# Fitting a minibinder to a GatB/YqeY domain

A binder to a polar, helical surface must repay each charged or hydrogen-bonding group for the water it displaces, while covering whatever nonpolar surface lies between them. That was the problem posed by this site on a GatB/YqeY domain-containing protein from Desulfovibrionaceae, where acids and bases lay among hydroxyl groups, leucines and aromatic rings.

Target sequence: MSLIQKIEQDYIVAYKAKDSVRLTVLRLLKTAMKNLQVELMRPIKEDETLDLVMKQVKQRRDSIEQFINAKRTDLAEKEEAELKVLQDYLPQALTQDELIKVVDAAVLKLEAKTQQDMGKVMQLILSEYKGRIEGKHLSDAVRSRLS

Starting minibinder, 94 residues: MNRRELEEAEEEVARYLEELRRRMAAGESFESFVEYLSQASEPLRGFYEAVKRFYEEGVEGLSPAVIVRAVEDLAAEHLTPLEWRVGEEEAAAQ

The predicted pose of the binder on its target:
Amino acid sequence: MSLIQKIEQDYIVAYKAKDSVRLTVLRLLKTAMKNLQVELMRPIKEDETLDLVMKQVKQRRDSIEQFINAKRTDLAEKEEAELKVLQDYLPQALTQDELIKVVDAAVLKLEAKTQQDMGKVMQLILSEYKGRIEGKHLSDAVRSRLS
Amino acid sequence: MNRRELEEAEEEVARYLEELRRRMAAGESFESFVEYLSQASEPLRGFYEAVKRFYEEGVEGLSPAVIVRAVEDLAAEHLTPLEWRVGEEEAAAQ
């Protein structure tokens, strides 16, 4: 099932189940998808849909951090529930063991040797594992490997 | 409330959210948006009161983008029960 089809099907399921948190998330995704389709003047692609999910994930993480810093844990908890729903639309994250192996392979492939090579190593990995790796975890792993 | 009235409320909320995004991108105050929203039609009364409460509980330390996110969530929380109610009334009329 495509990501686009999953989002549309899950919206109907959430509506019938009266799952307000899922409806809020899926409605915002569908609106973002429609807006992009209008801007591009063509149907959006699966990869573009994944970009929209990743953007909303980042927005929720930023909101959570700001609400916690403002001592608004009530609002942070609401955003965390929405983030949890959004994560269903990302591909499965790499485990730490998998991340280590992916970093080793990229370092060897690119013949990376120093911290100056860090950018190209990260770029290669992020291009192949879009949506599966949190950026800080990746940067820490690459830095450690090249140190 | 019927389907037409729900659609009008949804369109009005969408216009207010677009105005909020414009004001926040331009560096305008959230307070001025709350005052502007106070003029919204009666179906949006619950939305306005939720946004006003959010502002009154304090928005210091929140970036414009996070404020927009919070208001988008409040808009969805306002509209979702209305949509369910309209759907239930349509099903009962069949």

Every structure and binding outcome described here was computed, and none was measured. Each mutant was made from the incumbent, the best design up to that point, and compared with it.

## E60L

The binder's E60, in the loop between helices 3 and 4, only grazed target A70. Following E60L, the target was predicted to be bound about as well as by the starting design, which remained the incumbent. The leucine found no lasting contact, suggesting that this side chain lay too far out to matter.

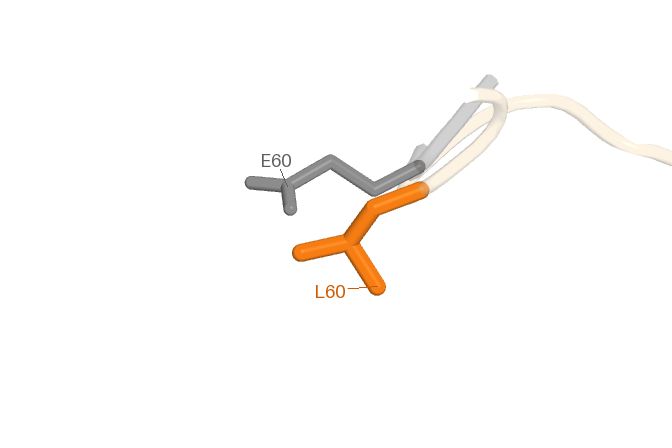
Close-up of E60L, with the old side chain gray and the new one orange; target residues, blue in other close-ups, are too distant to appear. Here and below, any dashes link polar atoms that lie close in one sampled model; the description keeps to bonds found in a majority of the models.

## E83N

On binder helix 4, E83 rested against target Y15 and formed a salt bridge with target R27. Once E83N was introduced, the modelled binder became neither tighter nor weaker, and the change was not kept. N83 hydrogen-bonded to Y15 through both backbone and side chain, which may have offset the lost ion pair.

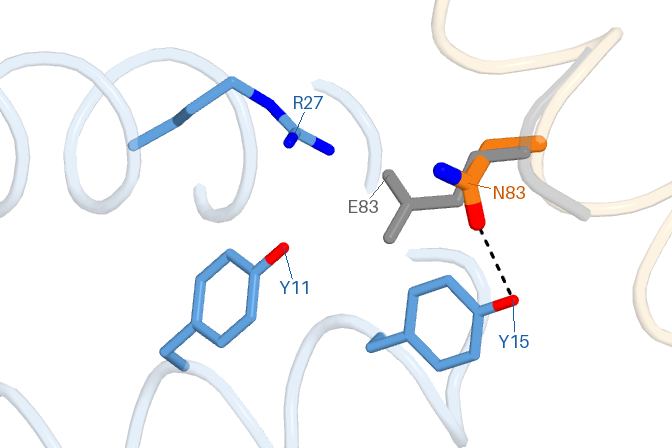
E83N beside target Y11, Y15 and R27.

## E77T

The binder's E77, also on helix 4, formed a salt bridge with target K78. When E77T was introduced, the prediction was tighter binding, and this mutant became the incumbent.

T77 hydrogen-bonded to both T24 and K78 of the target. Elsewhere, binder E10 and D73 gained salt bridges to target R27 and K78, respectively, and binder A76 settled against R27. The short hydroxyl side chain probably suited closely approaching helices better than a long carboxylate, while K78 still found an acidic partner.

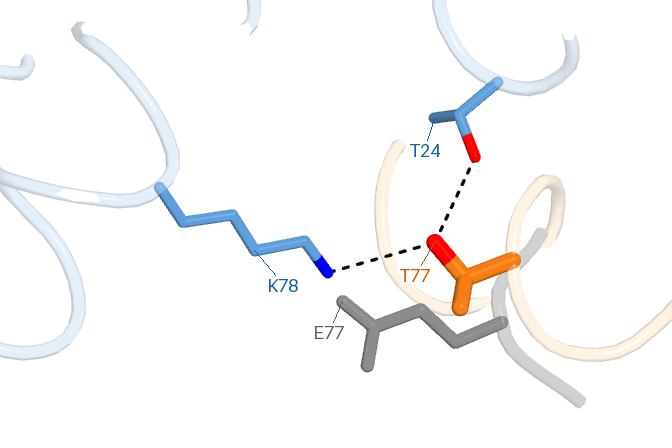
E77T with target T24 and K78.

## R69W

In the new incumbent, R69 of helix 4 lay against target Q59 and R60, close to the latter's like charge. After R69W, the binder was predicted to hold the target far more loosely than the incumbent did. No reliable binding arrangement emerged, so the cause was uncertain; a broad, rigid indole may not have fitted where arginine could bend.

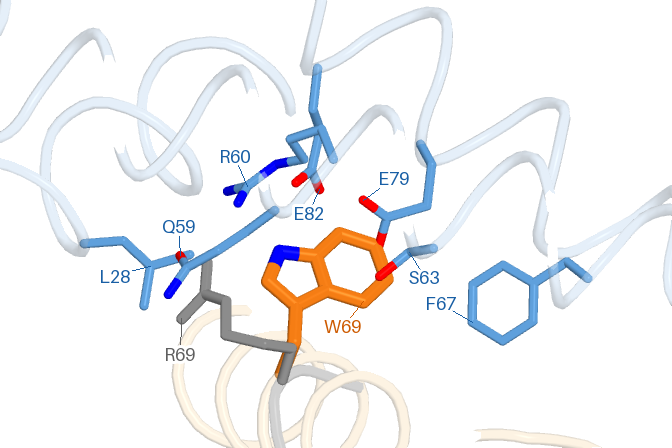
R69W overlaid on the earlier design's pose, among target residues including Q59, R60, E79 and E82.

## L62M

The binder's loop residue L62 nestled against target Q66 and F67. The computed verdict on L62M was that binding deteriorated sharply. Methionine kept only F67, the backbone hydrogen bond from binder G58 to target R72 disappeared, and binder E10 and A76 lost contact with target R27. Leucine's branched shape apparently seated the loop in a way that a flexible, unbranched chain could not.

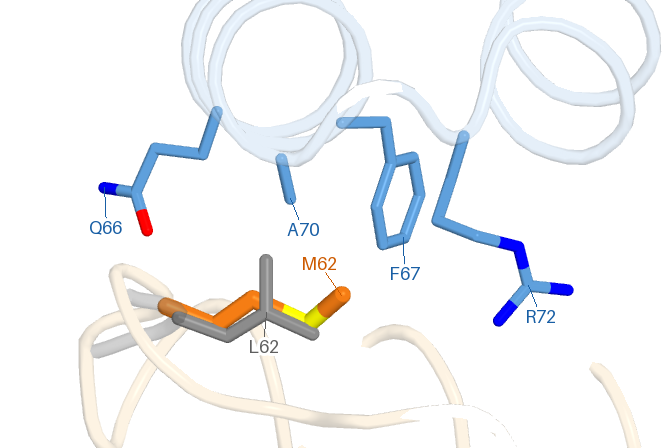
L62M with target Q66, F67, A70 and R72.

## L79G

On binder helix 4, L79 leaned on target R27. Versus the incumbent, L79G was predicted to bind far worse. The mutant could not be placed confidently on the target. Glycine removed the side chain that had supported the arginine, and its flexibility may also have destabilized the helix.

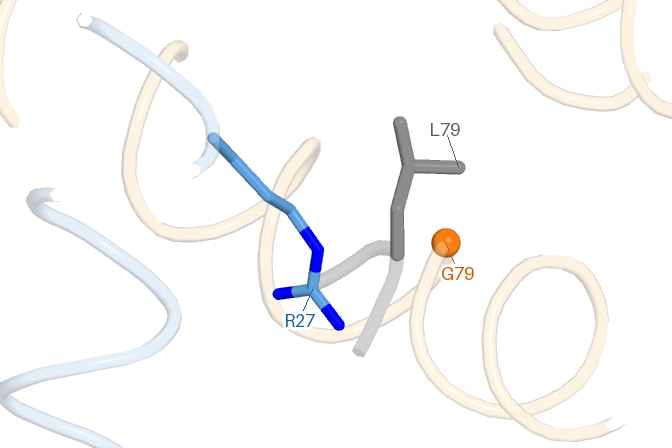
L79G beside target R27.

## E83R

The incumbent's E83 hydrogen-bonded to target Y11, touched Y15 and paired with R27. Following E83R, the target was expected to be bound far worse than by the incumbent. R83 lay against R27, like charge beside like, while binder E10 and A76 lost hold of R27 and binder T77 lost its bond to target T24. Since neutral asparagine had been tolerated earlier, repulsion or added bulk was a likelier cause than the missing salt bridge alone.

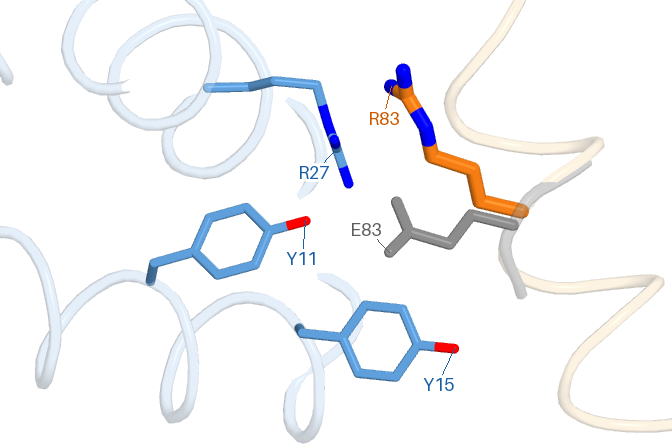
E83R with target Y11, Y15 and R27.

## S63V

In the binder's loop, S63 hydrogen-bonded to target Q66 through both backbone and side chain. Once S63V was introduced, the design became a far weaker binder in the prediction. Valine touched Q66 but made neither bond. It lacked the hydroxyl, and its branching may have displaced the backbone, leaving the glutamine's amide poorly satisfied.

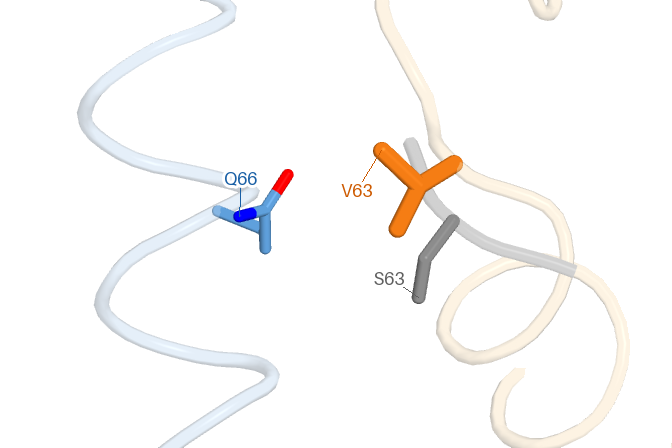
Binder change S63V beside target Q66.

## D73Y

D73 of binder helix 4 paired with target K78 while lying near the like charge of target E82. When D73Y was introduced, the calculation showed much looser binding. It gave no dependable pose, but losing the salt bridge and forcing a large ring among charged groups plausibly outweighed any relief from repulsion.

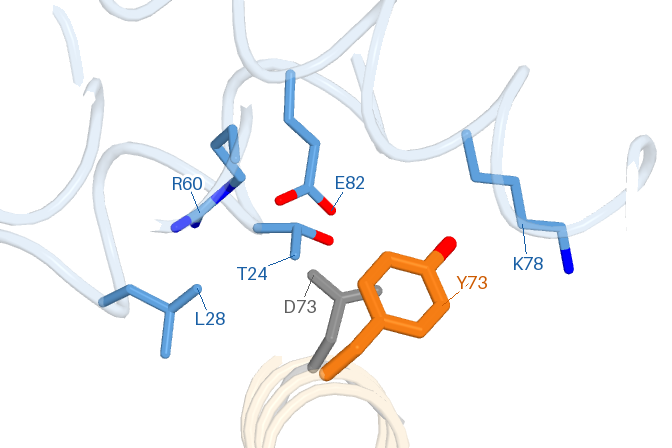
D73Y among target T24, L28, R60, K78 and E82.

## G61D

The binder's loop residue G61 made only glancing contact with target Q66. After G61D, the modelled binder held on about as tightly as the incumbent, which stayed in place. D61 brushed target Q66 and A70, and binder E57 gained packing against target R72. Meanwhile binder G58, A76 and T77 lost contacts with target R72, R27 and T24, respectively. Why these losses cost so little was unclear.

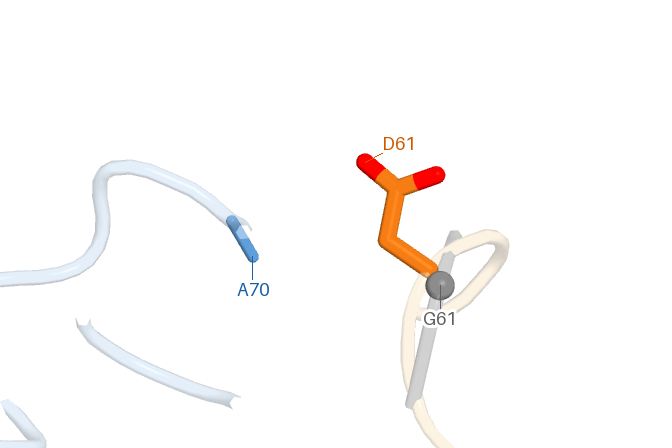
G61D beside target A70.

## T80N

In the incumbent, T80 of helix 4 rested on target L23. The verdict on T80N was that predicted binding improved, and the mutant, now carrying E77T+T80N, became the incumbent.

N80 retained L23 and hydrogen-bonded to the target's S20 backbone and its S20, T24 and R27 side chains. Binder A76 exchanged its packing on R27 for a backbone hydrogen bond, and binder E83 gained packing against target Y11. An amide, reaching farther than threonine's hydroxyl and offering separate donor and acceptor groups, seemed well matched to this polar cluster.

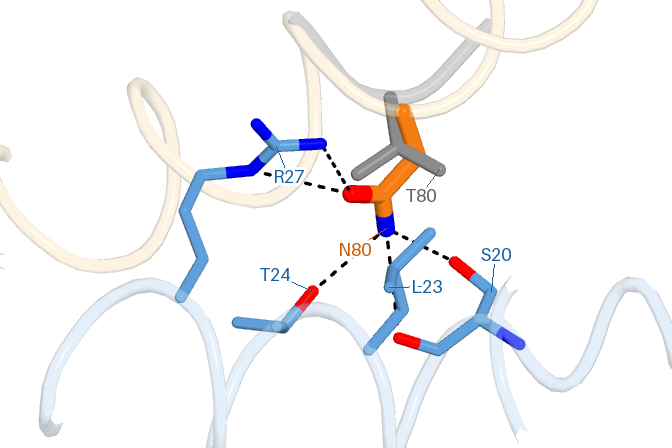
T80N with target S20, L23, T24 and R27.

## L79V

The binder's L79 still lay against target R27. Versus the new incumbent, L79V was computed to bind far worse. Valine scarcely reached R27; binder E83 lost its packing on target Y11, and binder W84 its hydrogen bond to the backbone of target Y15. Nonpolar character alone appeared insufficient without leucine's reach and preference for helices.

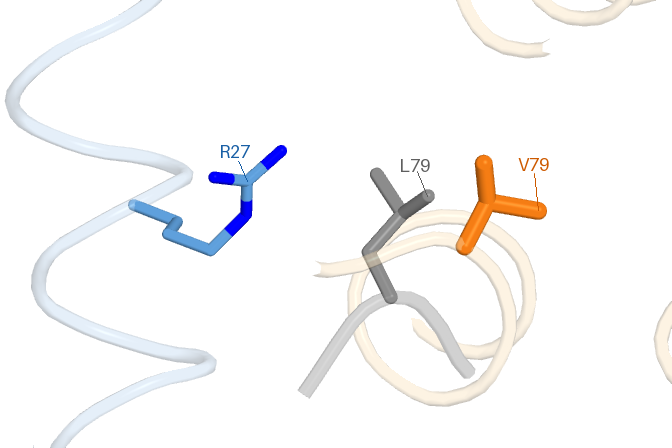
L79V beside target R27.

## G61D added to E77T+T80N

With N80 present, binder G61 still only skimmed target Q66. Following G61D on this background, the target was predicted to be bound far worse than by the incumbent.

D61 again brushed target Q66 and A70, but contacts along helix 4 shifted. Binder P81 and L82 met target Y15, and L82 also met K18, while binder A76 and L79 lost contacts with target R27 and binder T77 lost its bond to T24. The aspartate's own contacts did not explain why its effect depended on the background.

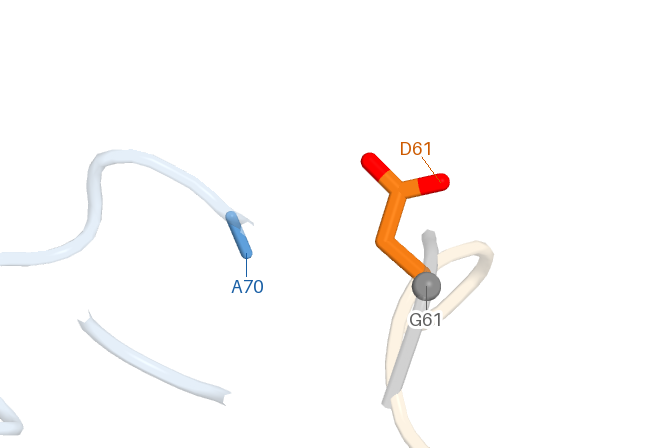
G61D in the E77T+T80N design, beside target A70.

## R69E

The binder's R69 now lay against the like-charged target R60 and formed salt bridges with target E79 and E82. Once R69E was introduced, the predicted binder became neither tighter nor weaker, so the incumbent stood. E69 paired with R60 and hydrogen-bonded to target S63, but sat near the two glutamates; binder D73 also gained a bridge to R60. In this mixed patch, reversing the charge probably traded one set of attractions and repulsions for another.

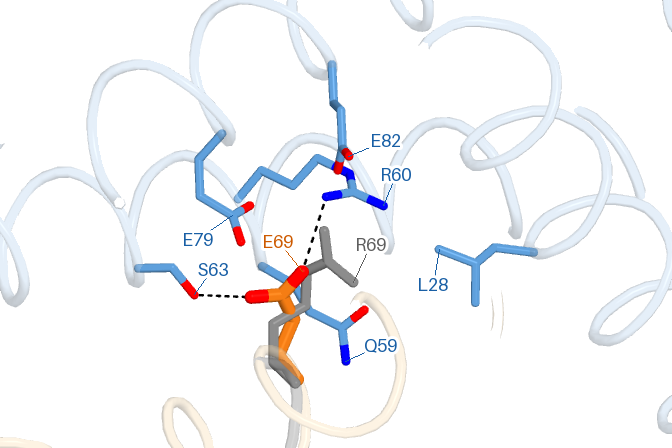
R69E among target residues including R60, S63, E79 and E82.

## R69S

R69S removed the same binder arginine from between target R60, E79 and E82. When it was introduced, predicted binding stayed about level, and the change was not retained. Serine touched target Q59, and binder D73 again paired with R60. With arginine, glutamate and serine all tolerated, tryptophan's bulk looked more important than any particular charge.

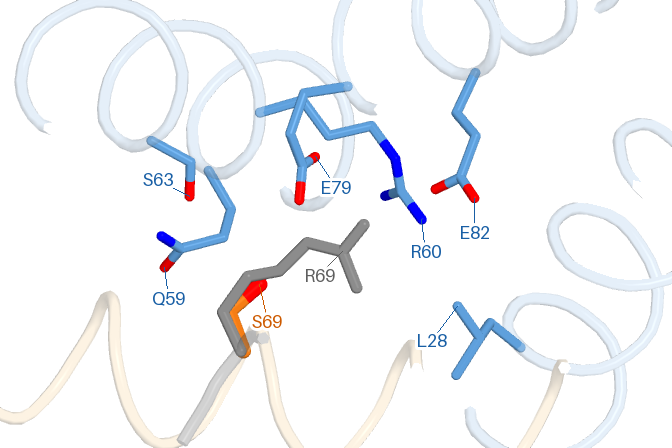
R69S among target residues including Q59, R60, E79 and E82.

## L79H

L79H replaced the binder leucine that flanked target R27. After this change, the binder was expected to hold on far more loosely than the incumbent. No trustworthy pose was obtained. A flat, polar ring presumably could not reproduce leucine's aliphatic packing, consistent with the results for glycine and valine.

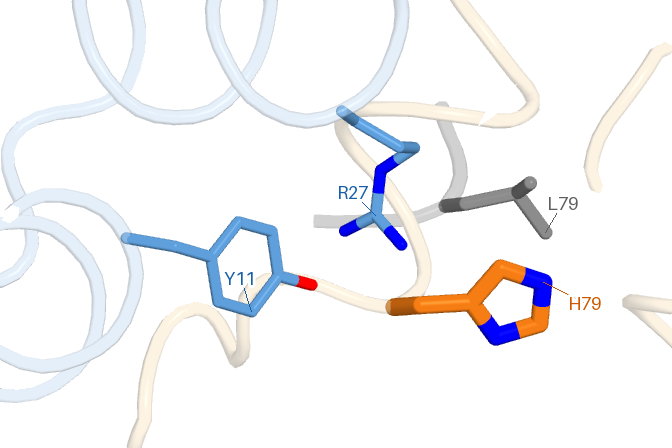
L79H overlaid on the earlier design's pose, with target Y11 and R27.

## V66A

Early in binder helix 4, V66 fitted against target S63, Q66 and F67. The computed verdict on V66A was that binding deteriorated greatly. Alanine kept Q66 and F67 but lost S63, while binder F54 left target L75 and binder G58 lost its bond to target R72. New packing of binder R69 on target S63 and binder A76 on target T24 did not compensate. Valine's two extra methyl groups probably helped position this whole end of the interface.

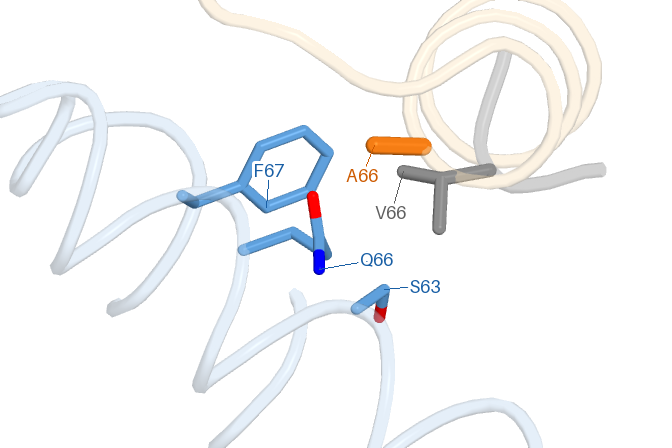
Binder change V66A with target S63, Q66 and F67.

## E77T+T80N and the preferences of the site

The best design overall carried E77T+T80N. It was predicted to bind far better than the start, with a confidently modelled interface.

Final sequence: MNRRELEEAEEEVARYLEELRRRMAAGESFESFVEYLSQASEPLRGFYEAVKRFYEEGVEGLSPAVIVRAVEDLAATHLNPLEWRVGEEEAAAQ

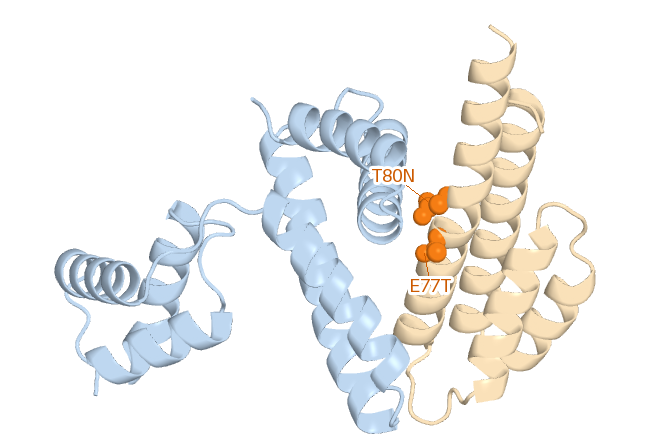
The whole final complex, with the target pale blue, the binder pale orange and the side chains changed by E77T+T80N as orange spheres.

The predictions favored compact hydrogen-bonding side chains on helix 4: threonine at binder position 77, linking target T24 and K78, and asparagine at 80, engaging target S20, T24 and R27. They also favored specific aliphatic shapes, with binder L79 against target R27 and binder L62 and V66 over target Q66 and F67. Binder S63 supplied a hydroxyl for Q66, and binder D73 an acid for K78. The binder's F54, E57, W84 and E88 made further contacts, but were never varied.

Binder position 60 accepted leucine, 69 accepted either charge or serine, and 83 accepted an amide in the starting design, all without predicted gain. The predictions disfavored large rings at 69 and 73, arginine at 83, valine at 63, and shrinking or reshaping the side chains at 62, 66 and 79. Once N80 was in place, they also favored keeping glycine over aspartate at 61.